# Designing a minibinder against an Sm-like protein from Desulfurococcaceae

Target, a putative snRNP Sm-like protein from Desulfurococcaceae (the sequence may be one domain of it): MSSTTPETAHKVLAESLGQIVLVRLRGGKSLRGRLKSYDMHLNIVLDDAEEELEDGTRRRLGTVLIRGENVVMLSPIQ

Starting minibinder: EKFTIDGYSLDALKAKVKYVDKNGNDLTFSVYEFKDKDGKRFIYIEADGDIDVDAIVKNPEDDDNVYYVYLDDGDEFEVRIEQ

Co-folded model of the target and the binder:
């Protein structure tokens, strides 16, 4: 929160707790899952997460801990 | 070096984990453990060096000590945490 303006990422996370979010990672992976928690560094825990593969199929991942520094994009889906 | 998720923070270093890639290079990871408010275990893994960890995956279909690590260059590895 304090190092970023509350313009986008932190506000989106606060409003998205318990909801499905889409996350794009620096390494190119796209993940979706239920936002379980996050911290002030935007490290994120997703529940029931899946990876969306380039061919449009999805791979079940389960619980995912995401480094906030490596999030390229985060968007609520619902 | 610390991060805090939902009011919890990493404890002291729990373990070092080694991975040997296809070329025989040793990669070392530092493992930290914390628990959420329900007592469910999470881990955080840092690589020693320039490569960074994007995400750590715990699939409930795998053994309790098996995780997948996604790296910031697009590679992914299965790691097994040993006592």
């Amino acid at each position: 929160m304090s190092s970023t303006t509350p313009e986008t990422a932190h506000k989106v996370l606060a409003e998205s707790l318990g909801q499905i979010v889409l996350v794009r990672l620096r390494g190119g992976k796209s993940l979706r899952g239920r936002l379980k928690s996050y911290d002030m560094h935007l490290n994120i825990v997703l529940d029931d997460a899946e990876e969306e593969l380039e061919d449009g199929t999805r791979r079940r991942l389960g619980t995912v801990l995401i480094r906030g520094e490596n999030v390229v994009m985060l968007s609520p889906i619902q | 070096e610390k991060f805090t998720i939902d009011g919890y923070s990493l404890d002291a270093l729990k373990a070092k984990v080694k991975y040997v890639d296809k070329n025989g290079n040793d990669l070392t990871f530092s493992v930290y453990e914390f628990k959420d408010k329900d007592g469910k275990r999470f881990i955080y893994i840092e690589a020693d060096g320039d490569i960074d960890v994007d995400a750590i995956v715990k699939n409930p279909e795998d053994d309790d000590n098996v995780y997948y690590v996604y790296l910031d260059d697009g590679d992914e590895f299965e790691v097994r945490i040993e006592q």

Every structure here, and every shift in binding, comes from computation and not from an experiment.

1. Trial 1 makes one change to the incumbent, the best design so far and for now the starting one: D54L. It is inferior by the score. D54 sits on a binder strand, where its side chain hydrogen-bonds to the target's N70 and to the backbone of the target's G27, while its own backbone pairs with the target's R67. It also packs against the target's L25. L54 keeps only packing, against the target's R26 and N70, and the neighboring A55 loses its contact with the target's I66. A likely reason is that leucine, being nonpolar, cannot replace the hydrogen bonds of aspartate.

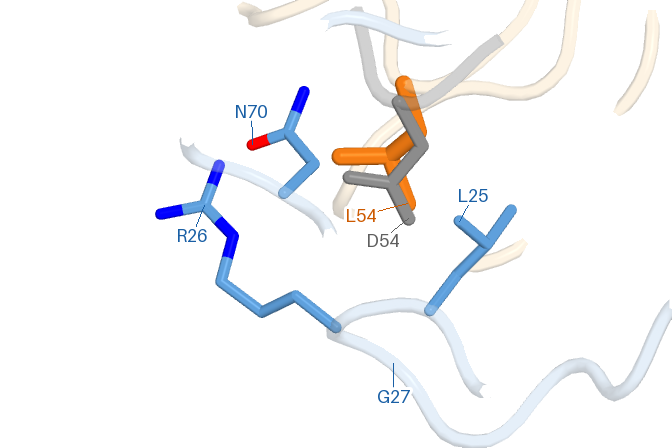
D54L in close-up, with the old side chain in gray, the new one in orange and the target's L25, R26, G27 and N70 in blue. Dashes in these pictures mark polar contacts in a single prediction; the text goes by what most predictions agree on, which may be fewer bonds.

2. Trial 2 combines three changes, F3Y, A55E and N59S, and the result is a large predicted loss. In the incumbent, F3 packs on the target's N43 and L65, A55 on the target's I66, and N59 on the target's L61, with a side-chain hydrogen bond to the backbone of the target's R60. The model gives no trustworthy placement for the new version, so its contacts cannot be read. A55E may be part of the trouble, since it sets a larger, charged side chain beside a greasy isoleucine, but the trial does not separate the three.

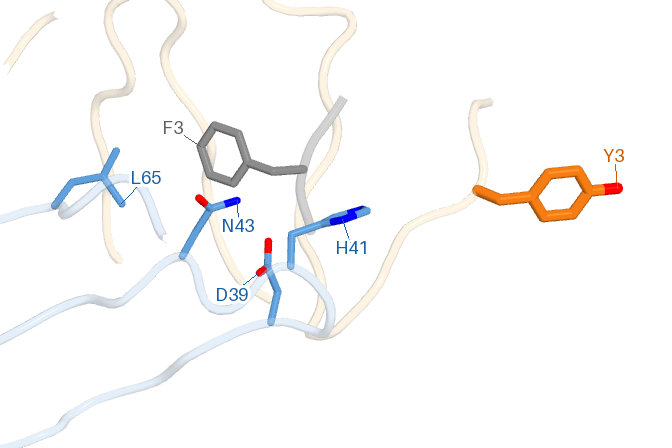
F3Y laid onto the earlier design's pose, near the target's D39, H41, N43 and L65.

3. Trial 3 brings in Y44T, D54M and E76D together, and is predicted to diminish binding by a wide margin. Y44 packs on the target's R67 and hydrogen-bonds to it, D54 holds the polar contacts described in trial 1, and E76 forms salt bridges with the target's K29 and R59. Again the model cannot settle on a pose. All three changes put polar or charged contacts at risk: threonine is much smaller than tyrosine, methionine has no charge, and aspartate is shorter than glutamate. Which of them matters most is left open.

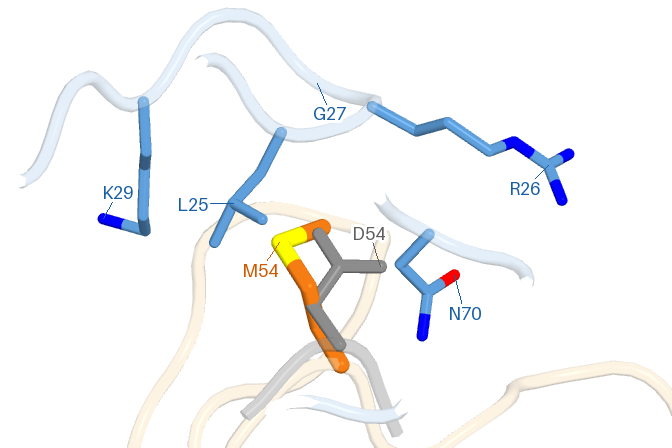
D54M in close-up, with the target's L25, R26, G27, K29 and N70.

4. Trial 4 tests T4S, I5M and E76H on the incumbent, for a predicted loss. S4 keeps the backbone hydrogen bond to the target's D39. M5 reaches further than I5 did, packing along the target from S37 to V45 instead of only on D39 and N43. H76, however, has no steady contact, so the salt bridges to the target's K29 and R59 are gone. Nearby, Y70 loses its hydrogen bond to the target's E51 and its packing on the target's L61. The missing negative charge at 76 is a plausible cause, though the changes were made together.

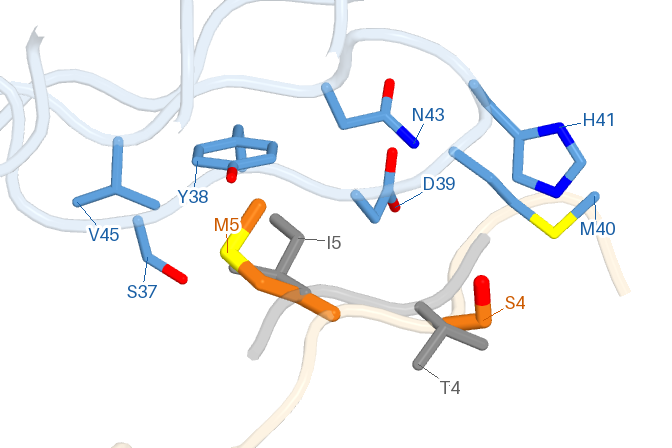
T4S and I5M in close-up, with the target's S37, Y38, D39, M40, H41, N43 and V45.

5. Trial 5 introduces T4N, D6P and I56V, and is superior by the score, so this version becomes the incumbent. N4 keeps the backbone hydrogen bond to the target's D39, and P6, like D6 before it, sits only at the edge of contact with the target's S37 and Y38. V56 still pairs through its backbone with the target's L65 but no longer packs on it. Meanwhile, F42 gains packing on the target's V64 and L65, and D54 loses its contacts with the target's N70. The smaller side chain at 56 may give F42 more room, but the gain belongs to the three changes as a set.

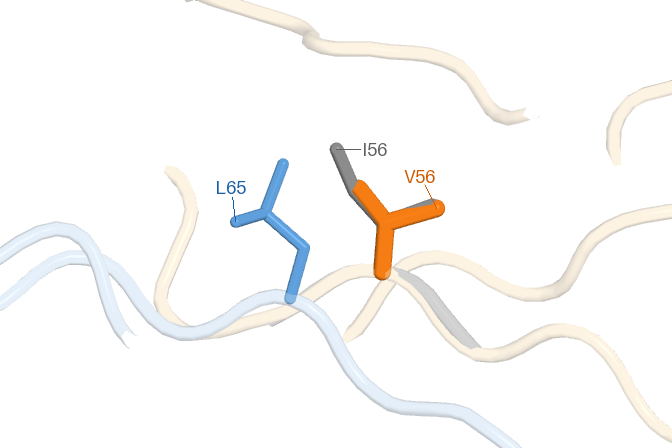
I56V in close-up, with the target's L65.

6. Trial 6 makes the single change K40N, and the predicted binding is essentially unchanged, so the incumbent stays. K40 lies on a binder strand but has no steady contact with the target in the current design, and N40 has none either. Swapping a charged side chain for a neutral one probably matters little where neither touches the target.

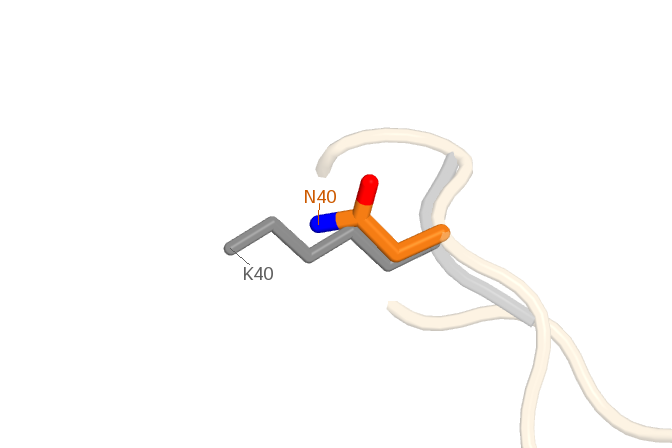
K40N in close-up, with no target residue near enough to be drawn.

7. Trial 7 puts K2R, A55L and E76K into the incumbent, and a large predicted loss follows. K2 contributes a backbone hydrogen bond to the target's N43, A55 packs on the target's I66, and E76 bridges to the target's K29 and R59. The new pose is too uncertain to interpret. E76K is an obvious suspect, because it places a positive charge where the target already has two, but A55L also adds bulk at a close contact.

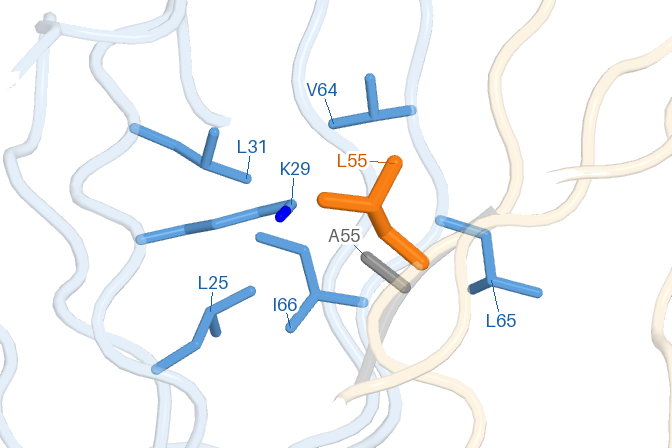
A55L in close-up, with the target's L25, K29, L31, V64, L65 and I66.

8. Trial 8 changes one residue, V56W, and is inferior by the score. The backbone pairing with the target's L65 survives, and W56 adds packing on the target's L65 and R67. Other contacts shift: D54 regains a hydrogen bond to the target's N70, while Y44 stops packing on the target's L65 and D52 loses its own hydrogen bond to N70. Tryptophan is far larger than valine, so it may win its contacts by crowding out those of its neighbors.

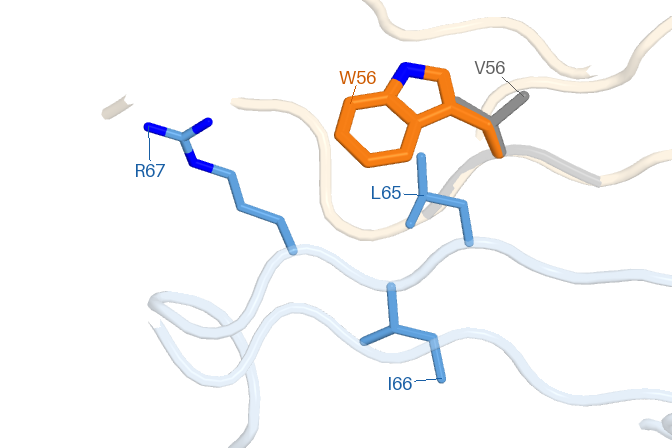
V56W in close-up, with the target's L65, I66 and R67.

9. Trial 9 joins E1D, F34H and Y70M, which together bring a predicted loss. D1 retains the backbone hydrogen bond to the target's H41. H34 has no steady contact, whereas F34 packed on the target's L65. M70 still packs on the target's K29 and L61, and adds L31, but Y70's hydrogen bonds to the target's E51 and R59 disappear. F42 also loses its packing on the target's V64 and L65. Less greasy contact around L65 and fewer hydrogen bonds at 70 could both contribute.

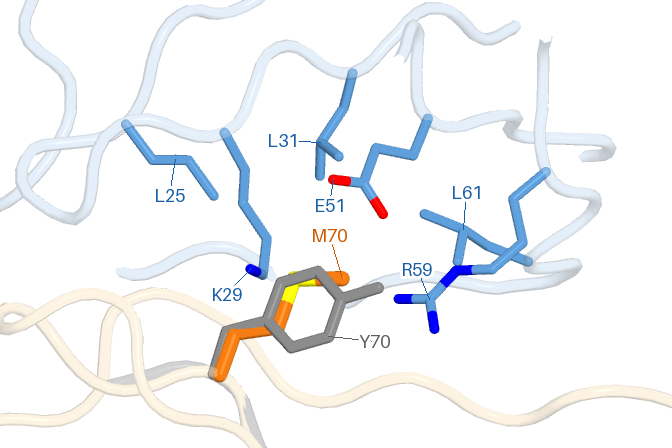
Y70M in close-up, with the target's L25, K29, L31, E51, R59 and L61.

10. Trial 10 tries E46A alone, and it is predicted to diminish binding. E46, on a binder strand, only grazes the target's R67, and A46 has no steady contact. The lost contact is small, but glutamate and arginine carry opposite charges, so the change may remove a weak attraction.

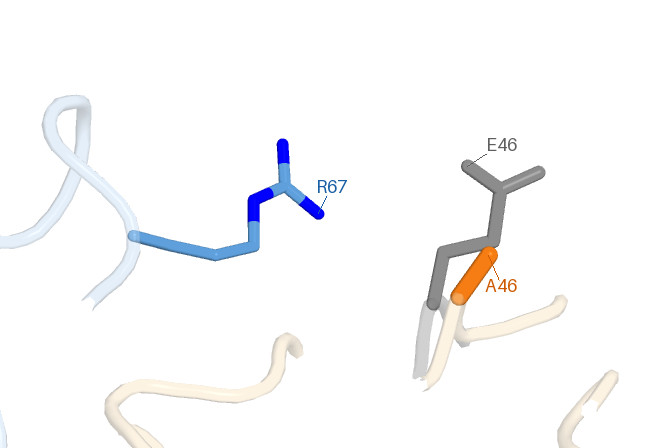
E46A in close-up, with the target's R67.

11. Trial 11 applies E1Q, F3W and Y70R to the incumbent, and the outcome is a large predicted loss. E1 offers a backbone hydrogen bond to the target's H41, F3 packs on the target's N43 and L65, and Y70 packs on K29 and L61 while hydrogen-bonding to E51 and R59, all on the target. No reliable pose emerges for the new trio. Y70R may hurt by bringing a positive charge close to the target's K29 and R59, though F3W also enlarges a packed position.

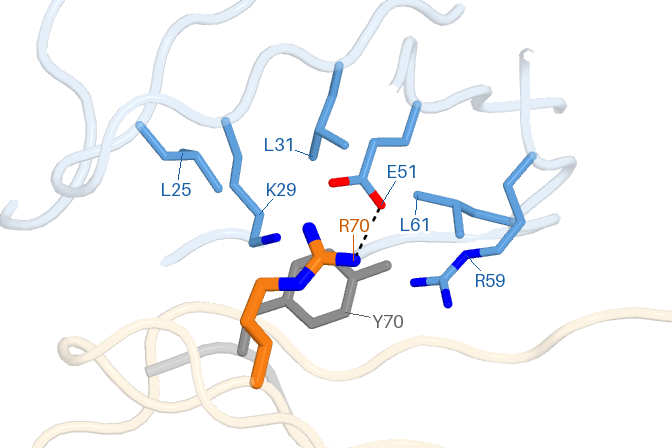
Y70R in close-up, with the target's L25, K29, L31, E51, R59 and L61.

12. Trial 12 isolates V57L, and by the score it is far inferior to the incumbent. V57 sits on a binder strand and packs on the target's L61 and V64. Leucine is just as greasy and only slightly larger, yet the model loses confidence in the whole pose. The likeliest reading is that this spot has little room to spare.

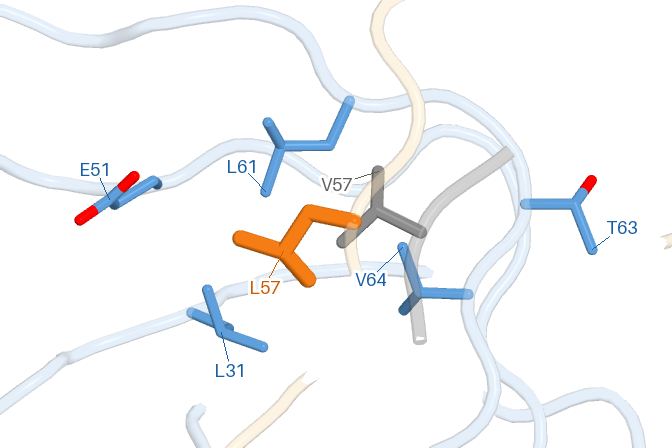
V57L in close-up, with the target's L31, E51, L61, T63 and V64.

13. Trial 13 swaps a single loop residue, D11S, and is predicted to boost binding, which makes it the new incumbent. Neither D11 nor S11 has a steady contact with the target, so the contacts do not explain the gain.

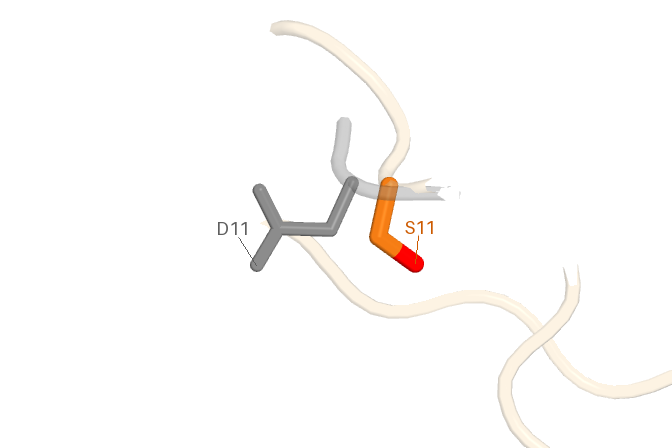
D11S in close-up, with no target residue near enough to be drawn.

14. Trial 14 returns to D54L, now on the updated incumbent, and this time the predicted loss is large. D54 here packs on the target's L25, hydrogen-bonds through its side chain to the backbone of the target's G27 and pairs with the target's R67 through its own backbone. L54 shows only packing on the target's N70. Around it, D52 loses a hydrogen bond to N70, I5 loses its backbone hydrogen bond to the target's D39, and N59 no longer packs on the target's L61. As in trial 1, a greasy side chain seems a poor stand-in for a polar one here.

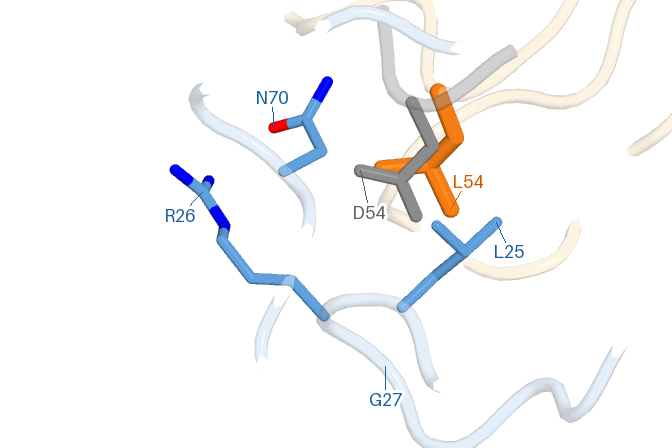
D54L in the later design, with the target's L25, R26, G27 and N70.

15. Trial 15 sets K2E, I45N and V53R into the incumbent, for a large predicted loss. K2 and V53 each give a backbone hydrogen bond, to the target's N43 and N70 respectively, and I45 just brushes the target's R67. The new pose is not dependable. K2E reverses a charge, I45N makes a greasy residue polar and V53R adds both bulk and charge, so no single cause can be picked out.

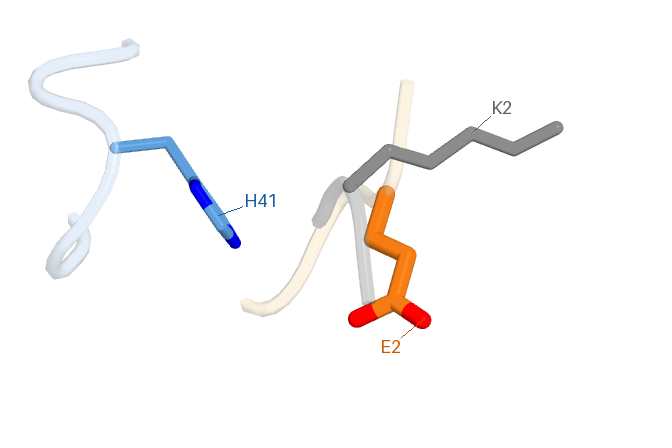
K2E in close-up, with the target's H41.

16. Trial 16 replaces one strand residue, Y44K, and is inferior by the score. Y44 packs on the target's L65 and R67 and hydrogen-bonds to R67. K44 still packs on L65 and finds a hydrogen bond to the target's N43, but its contacts with R67 vanish. Farther off, the salt bridge between D36 and the target's K36 is lost too. Lysine and arginine are both positive, so repulsion probably keeps K44 away from R67.

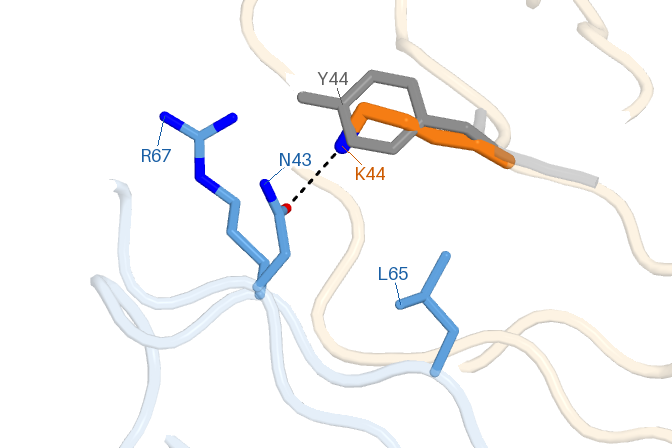
Y44K in close-up, with the target's N43, L65 and R67.

17. Trial 17 groups K2R, P6L and A55V, and is predicted to diminish binding strongly. K2 holds its backbone hydrogen bond to the target's N43, P6 lies at the fringe near the target's S37 and Y38, and A55 packs on the target's I66. The model offers no clear pose for the replacement. Valine is bulkier than alanine, which may be too much beside I66, but the other two changes could share the blame.

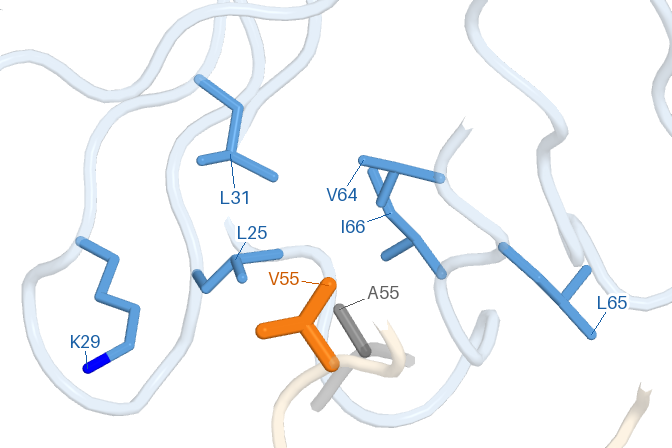
A55V in close-up, with the target's L25, K29, L31, V64, L65 and I66.

The best design overall is the one from trial 13, which carries T4N, D6P, I56V and D11S. Its predicted binding is far better than that of the starting design.

Final minibinder: EKFNIPGYSLSALKAKVKYVDKNGNDLTFSVYEFKDKDGKRFIYIEADGDIDVDAVVKNPEDDDNVYYVYLDDGDEFEVRIEQ

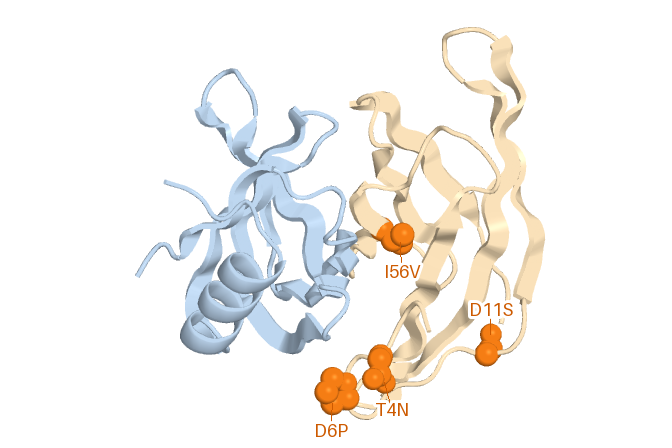
The whole final complex, with the target in pale blue, the binder in pale orange and the side chains that differ from the start as orange spheres.

What does this target want from a binder? The predictions favor a strand from 54 to 58 that pairs with the target's backbone and keeps its side chains compact. Position 54 calls for aspartate: leucine loses there twice on its own. Position 57 favors valine over even the slightly larger leucine. At 56, valine is part of a winning set, while tryptophan alone loses. Alanine looks best at 55, though the glutamate, leucine and valine tried there always came with other changes.

Around the target's K29 and R59, the predictions favor a glutamate at 76 and a tyrosine at 70. Every replacement at either position sits in a losing group, so the support is consistent but indirect. Near the target's R67, an aromatic side chain that can also hydrogen-bond suits position 44, and a negative charge at 46 seems to help. Greasy aromatics at 3, 34 and 42 cover the target's L65. Changes at 3 and 34 appear only in losing groups, and 42 was never changed.

What to avoid, then, is extra bulk along the central strand, positive charge facing K29, R59 or R67, and greasy replacements for D54. Positions away from the contacts deserve a look as well: K40N costs nothing, and D11S brings a predicted gain that the contacts leave unexplained.